The binder covered a largely helical surface of the YgjP-like metallopeptidase domain-containing protein from Pseudoroseomonas, where leucine, methionine, proline and tryptophan side chains lay alongside histidines and a few charged residues. Every structure and binding outcome described here was computed, and none was measured.

Target sequence: MRQGAILVGGAAETLSAQVLDLLRDEASRRIRARVRRHAAQLGLAPRAVRLKDTRSRWGSCAPDGTLAFSWRLVMAPPWVLDHVVAHEVAHLRELNHSPRFWALLAGLNPHRASAQAWLRRHGPGLLRVG

Starting minibinder, 81 residues: MKKLTFDEYQKFLIKLDAEAEKKGKKKDNVLVAFAVFALFFNKGKVDEGLKLFKKLAKKDLDEEILKDFEKDVKKLEKKKQ

A model of the two together, with the target as the first chain:
Amino acid sequence: MRQGAILVGGAAETLSAQVLDLLRDEASRRIRARVRRHAAQLGLAPRAVRLKDTRSRWGSCAPDGTLAFSWRLVMAPPWVLDHVVAHEVAHLRELNHSPRFWALLAGLNPHRASAQAWLRRHGPGLLRVG
Amino acid sequence: MKKLTFDEYQKFLIKLDAEAEKKGKKKDNVLVAFAVFALFFNKGKVDEGLKLFKKLAKKDLDEEILKDFEKDVKKLEKKKQ
């Protein structure tokens, strides 16, 4: 099903339903693989991993350990995707954005500064795609 | 097939973002086009990715920039063989 009022470049001509399906499938594959690797590094497992068609946030960690991510994250650079996943996985252990949380995240992903800069510049636009 | 590195990905994105901004166009189309291209590039389907990129980005980038992008990609593909 098409999401939003305008499929930028893809509604009628450029992003076919087949390409959107490929993007969603790749998002699921890459996000779940990165969750598994980061969680294993911490000796943890999430309760569940969900892919959402949300336009409000890239990812979240619920109190019960359920992780959720926007499929649109696949359109970000790989290190940005990895940063977002590592961030939510770190919340399985550290609920607050404490010094312990940031130390934990640094051990999972080395591209924090670059990823945050990218998200600041491009993230809002990509969350509105589709 | 060798995948795009961090530096290569950033270099392309910075250039494409700057070119789209010069035209006062929405960057979203160019970013989507590049994401689709990168997916295909990393799967070894470079020509298919280029075709899709040009189709998706043609309204937001000049033809000269599209040609430059293709030249850069082909040069990179050759280096990665």
């Amino acid at each position: 099903m098409r999401q939003g009022a305008i499929l930028v470049g893809g509604a009628a001509e450029t992003l076919s339903a087949q390409v959107l399906d490929l993007l969603r499938d790749e998002a699921s594959r890459r996000i779940r693989a990165r969750v598994r690797r980061h969680a294993a590094q911490l000796g943890l497992a999430p309760r569940a991993v969900r892919l959402k068609d949300t336009r409000s946030r890239w990812g979240s960690c619920a109190p019960d350990g359920t992780l959720a991510f926007s499929w649109r994250l696949v359109m970000a650079p790989p290190w940005v995707l990895d940063h977002v996943v590592a961030h939510e996985v770190a919340h399985l252990r550290e609920l607050n954005h404490s010094p312990r949380f940031w130390a934990l995240l640094a051990g999972l992903n080395p591209h924090r500064a670059s990823a945050q800069a990218w998200l600041r510049r491009h993230g809002p636009g990509l969350l509105r795609v589709g | 097939m060798k995948k795009l590195t961090f530096d290569e990905y950033q270099k392309f994105l910075i250039k494409l973002d700057a070119e789209a901004e010069k035209k006062g166009k929405k960057k979203d189309n160019v970013l989507v086009a590049f994401a689709v291209f990168a997916l295909f590039f990393n799967k070894g389907k470079v020509d298919e990715g280029l075709k899709l990129f040009k189709k998706l980005a043609k309204k937001d980038l000049d033809e000269e920039i599209l040609k430059d992008f293709e030249k850069d990609v082909k040069k990179l593909e050759k280096k990665k063989q």

At the start, the binder's first helix ran along target P77, P78 and W79 and reached R121. Its second helix crossed target L126, M75, L23 and E26, while its third met T14 and L15. Each mutant was compared with the reference, meaning the best design up to that point.

The swap F6K, in the first helix, improved predicted binding and gave a new reference. The phenylalanine had rested against target W79, H111 and S114. Lysine kept the W79 contact and formed hydrogen bonds to the other two, while binder L39 gained a contact with target L22. A long carbon chain with a polar tip probably suited this partly aromatic, partly polar patch.

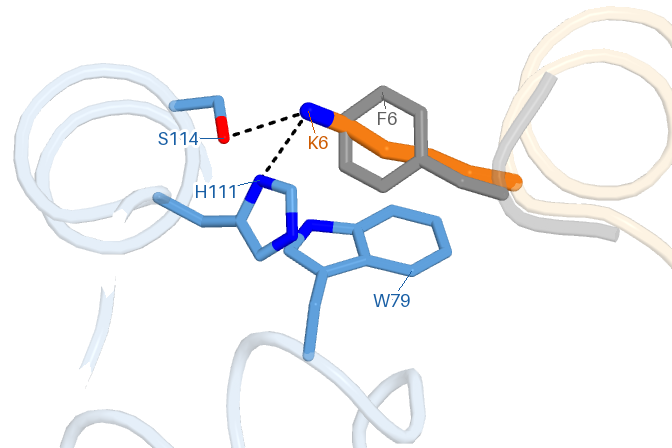
F6K beside target W79, H111 and S114, with the old side chain in gray, the new one in orange and target residues in blue. Throughout, dashed lines are the polar contacts of just the one model drawn; some don't hold up in repeat predictions, and the text doesn't count them.

With L13Y and D17W together in the first helix, computed binding stayed about the same, and neither swap was kept. Tyrosine settled against target P77 and W118, which the leucine had only grazed, while tryptophan traded the aspartate's salt bridge to target R121 for contact with H122. The binder also shifted: its K27 left the like-charged target R121, and its L56 lost target T14 and L15. Gains and losses may have cancelled.

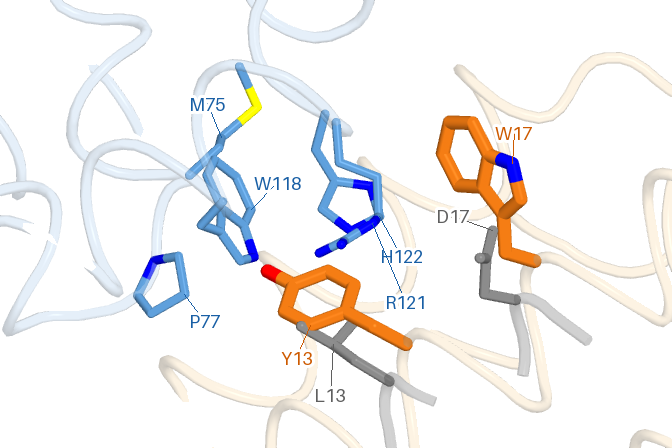
L13Y and D17W with target M75, P77, W118, R121 and H122.

L39I, in the second helix, was expected to enhance affinity and was carried forward. Both side chains lay against target L22 and E26. Elsewhere, the hydrogen bond from binder K6 to target H111 became a packing contact, and binder L56 lost target T14. These changes did not readily explain the gain.

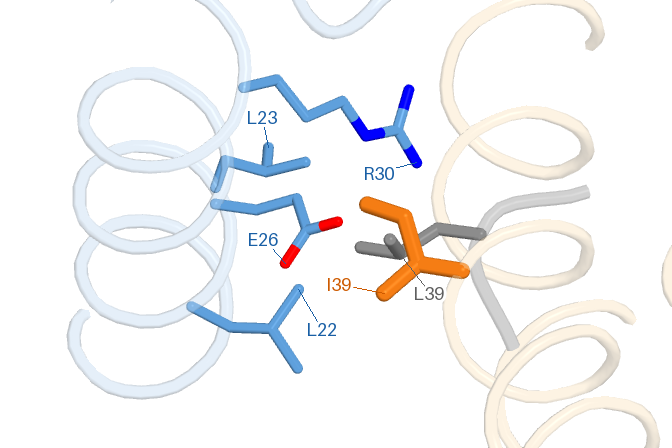
L39I among target L22, L23, E26 and R30.

Predicted binding was essentially unchanged by L13I, so the reference stood. Leucine had brushed target P77 and W118, and isoleucine brushed only W118, leaving this first-helix position at the margin of the interface.

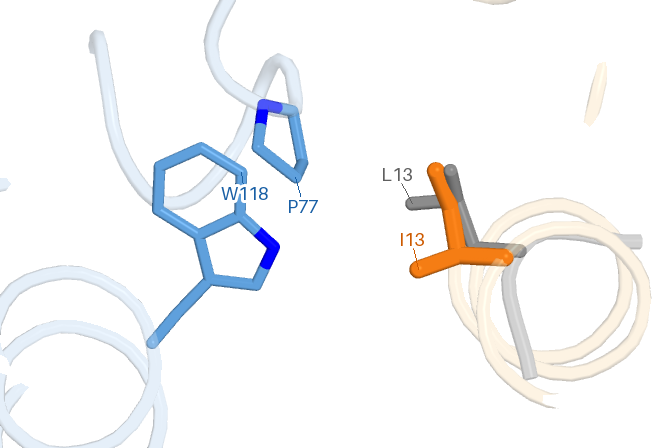
L13I with target P77 and W118.

N29R made no appreciable difference to computed binding and was dropped. Neither the reference's asparagine nor the longer, charged arginine held a lasting contact with the target from this point on the second helix.

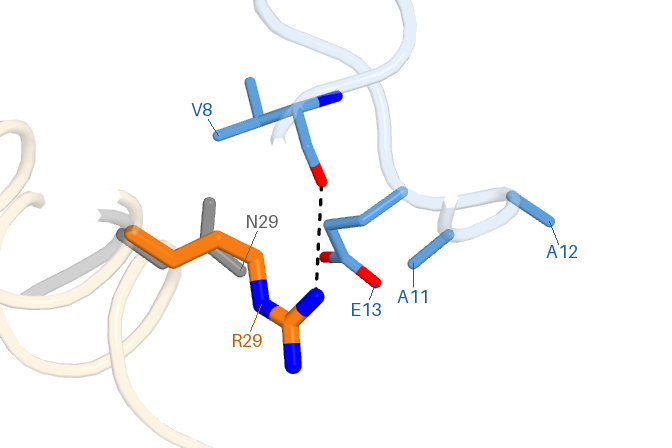
N29R shown with target V8, A11, A12 and E13.

The A35D mutant was expected to be a far weaker binder, and alanine stayed. Its methyl group, on the second helix, had sat against target M75. With aspartate the binder could not be placed reliably, so there were no new contacts to read. The likely cause was a larger, charged group forced against a nonpolar surface, where it would shed water without finding a partner.

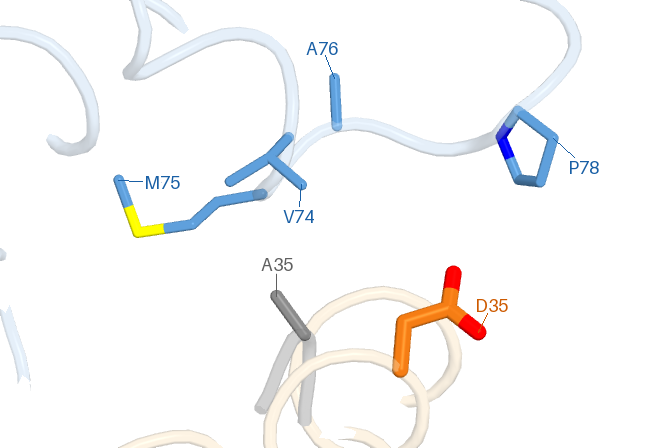
A35D with target V74, M75, A76 and P78.

Pairing D17E in the first helix with F40W in the second left predicted binding about level, and the reference was retained. Glutamate formed a hydrogen bond to target H122, which aspartate had only skimmed in this reference. Tryptophan lay against target L22 as phenylalanine had. Binder L31 gained contact with target W118 and binder K6 lost target H111, with no evident net benefit.

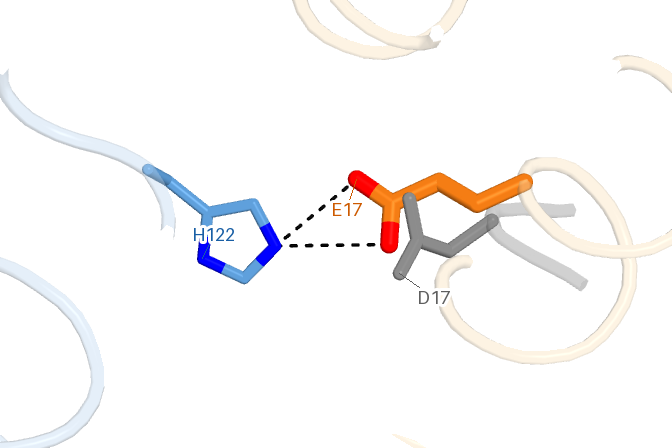
D17E and target H122.

Computed binding went up with D28V and L31I, both in the second helix, and this mutant became the reference. Valine kept the aspartate's contact with target G125 and added L126. Isoleucine kept the leucine's contact with target H122 and added W118 and L126. Fuller nonpolar coverage of this helical stretch of the target plausibly accounted for the gain, though neither swap was tested alone.

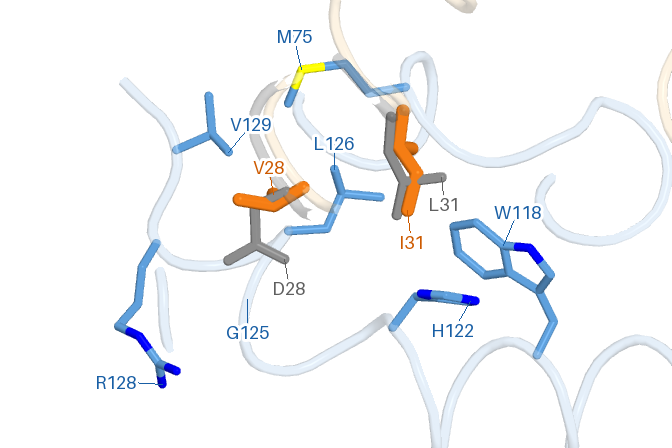
D28V and L31I with target residues including W118, H122, G125 and L126.

L13R reduced predicted binding and was discarded. Arginine kept a glancing contact with target W118 but not with P77. Binder K6 exchanged its contact with target H111 for a hydrogen bond to S114, and binder D17 lost the salt bridge to target R121 seen in this reference. An unpaired charge beside nonpolar rings, along with a bridge lost and not replaced, may have been the cost.

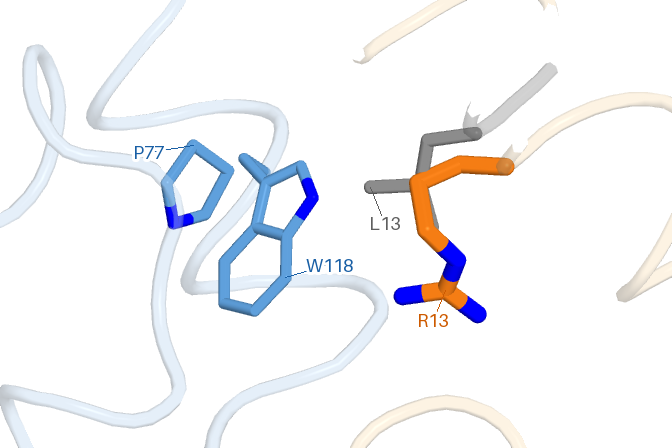
L13R alongside target P77 and W118.

The mutant combining D17E with L56M was expected to be a stronger binder and took over as the reference. At binder position 17, a hydrogen bond to target H122 replaced the salt bridge to R121. In the third helix, methionine lightly touched target L15, where leucine had made no consistent contact. Because D17E had brought no gain alongside F40W in an earlier background, and L56M was never tried alone, the credit could not be assigned.

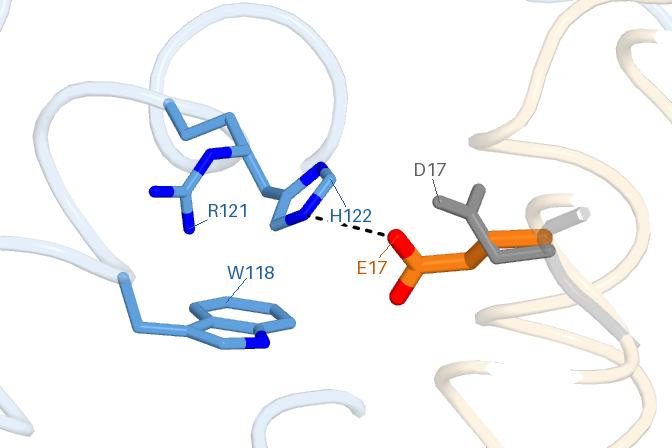
D17E with target W118, R121 and H122.

Together, F41W, K43R and D62S improved predicted binding, and all three entered the reference. In the second helix, arginine kept the lysine's salt bridge to target E26 and remained close to the like-charged R29. Binder position 41, in the same helix, and position 62, in a loop, had no stable target contact before or after. The contacts left this gain unexplained.

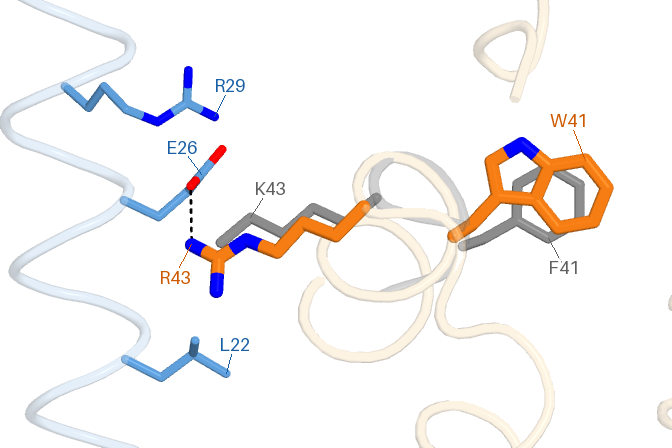
K43R and F41W with target L22, E26 and R29.

K27L was expected to leave affinity much as it was, and lysine was retained. Leucine, early in the second helix, leaned against target H122, which lysine had scarcely reached, but the closer contact apparently added little.

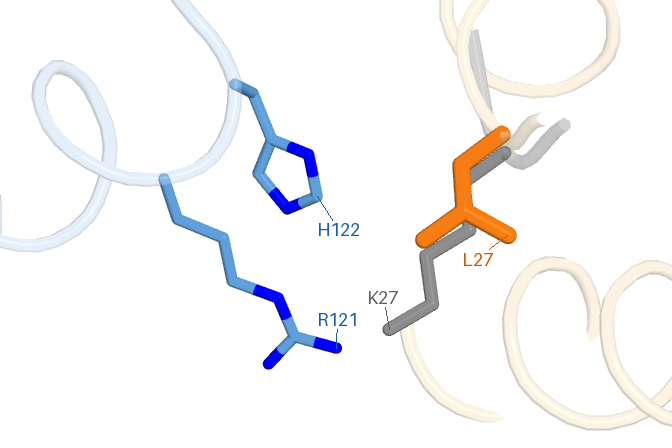
K27L beside target R121 and H122.

Computed binding held steady with F40Q, which was not adopted. Glutamine lay against target L22 just as phenylalanine had, and binder R43 picked up a salt bridge to target D25. Taken with the earlier tryptophan, this suggested that binder position 40 tolerated varied side chains and did not require a ring.

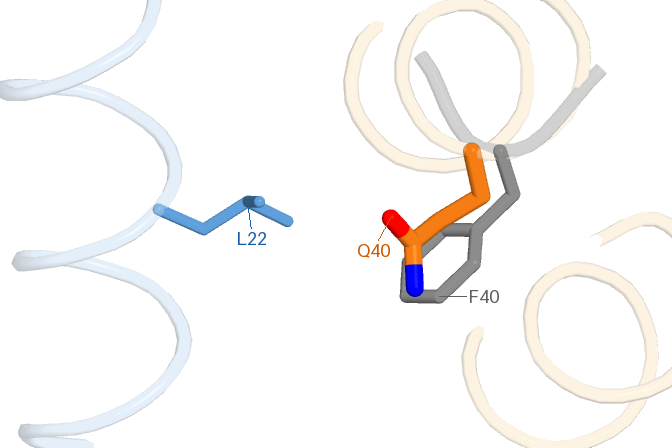
F40Q and target L22.

The second-helix swap I31V left predicted binding largely unchanged, so isoleucine stayed. Both side chains met target W118, but the smaller valine contacted L126 where isoleucine, in this reference, had contacted H122. One contact may simply have made up for the other.

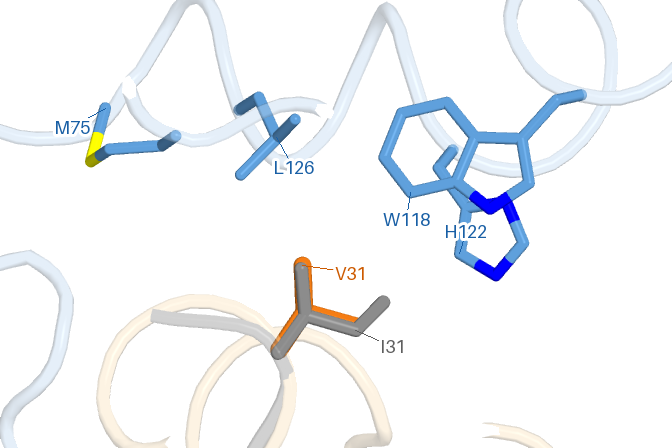
I31V among target M75, W118, H122 and L126.

After N42D, in the second helix, predicted binding was about the same, and the reference remained. Asparagine had made only faint contact with target R30. Aspartate might in principle have paired with that arginine, but it formed no persistent contact with the target.

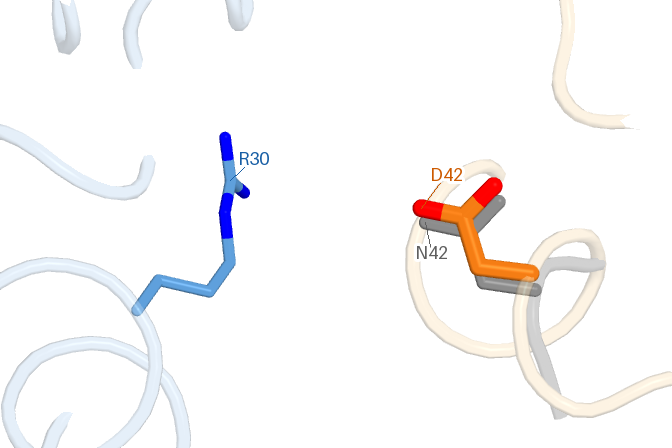
N42D shown with target R30.

Y9N combined with K27Y sent computed binding sharply down, and both swaps were set aside. In the first helix, Y9 had spanned target P77, P78 and W79, whereas asparagine reached only W79. The new tyrosine at binder position 27 lay against target H122, much as leucine had there without effect. Aromatic rings stack well on prolines, so losing that cover seemed the likelier cause, although the two swaps were not separated.

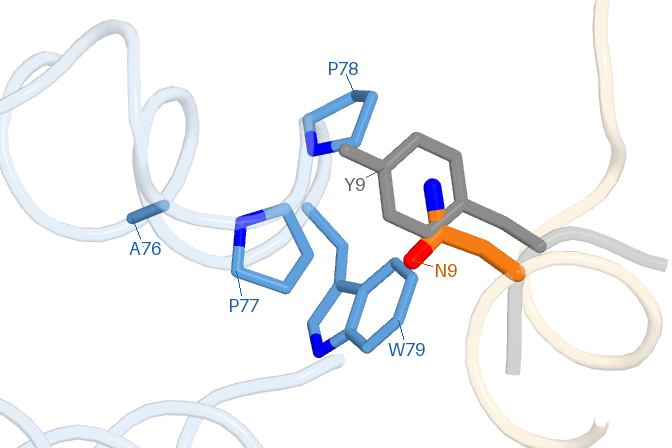
Y9N with target A76, P77, P78 and W79.

The best design overall carried F6K, D17E, D28V, L31I, L39I, F41W, K43R, L56M and D62S. It was expected to be a far stronger binder than the starting design, and its interface was predicted with confidence.

Final sequence: MKKLTKDEYQKFLIKLEAEAEKKGKKKVNVIVAFAVFAIFWNRGKVDEGLKLFKKMAKKDLSEEILKDFEKDVKKLEKKKQ

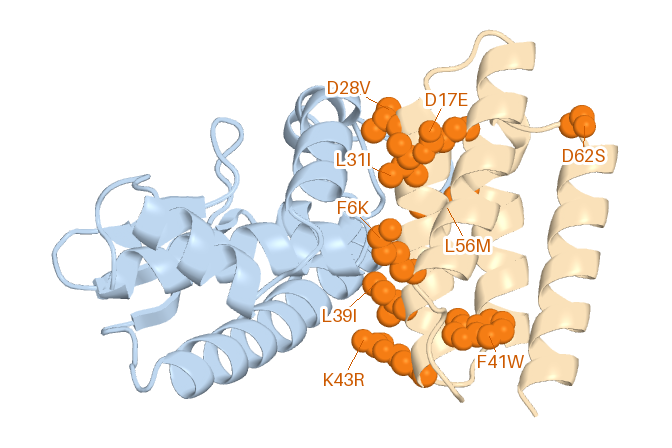
The whole final complex, with the target in pale blue, the binder in pale orange and the side chains that differ from the start as orange spheres.

The predictions favored a compact nonpolar face on the binder's second helix, with V28 on target L126, I31 on W118 and H122, V32 on L15 and M75, A35 on M75, V36 on L23 and I39 against E26. Valine served about as well at binder position 31, while positions 32 and 36 were never varied. On the first helix, the predictions favored keeping the ring of binder Y9 over target P77, P78 and W79, with binder Q10 also resting on that tryptophan. Long, charged side chains appeared to suit the edges: binder K6 by target W79 and H111, binder E17 hydrogen-bonded to target H122, and binder R43 paired with target E26, although the last two swaps were never isolated. Binder positions 27, 29, 40 and 42 tolerated the single swaps tried there. What the predictions disfavored was charge against the nonpolar middle of the site, plainly with arginine at binder position 13 and severely with aspartate at 35, and probably also the loss of the aromatic ring at position 9.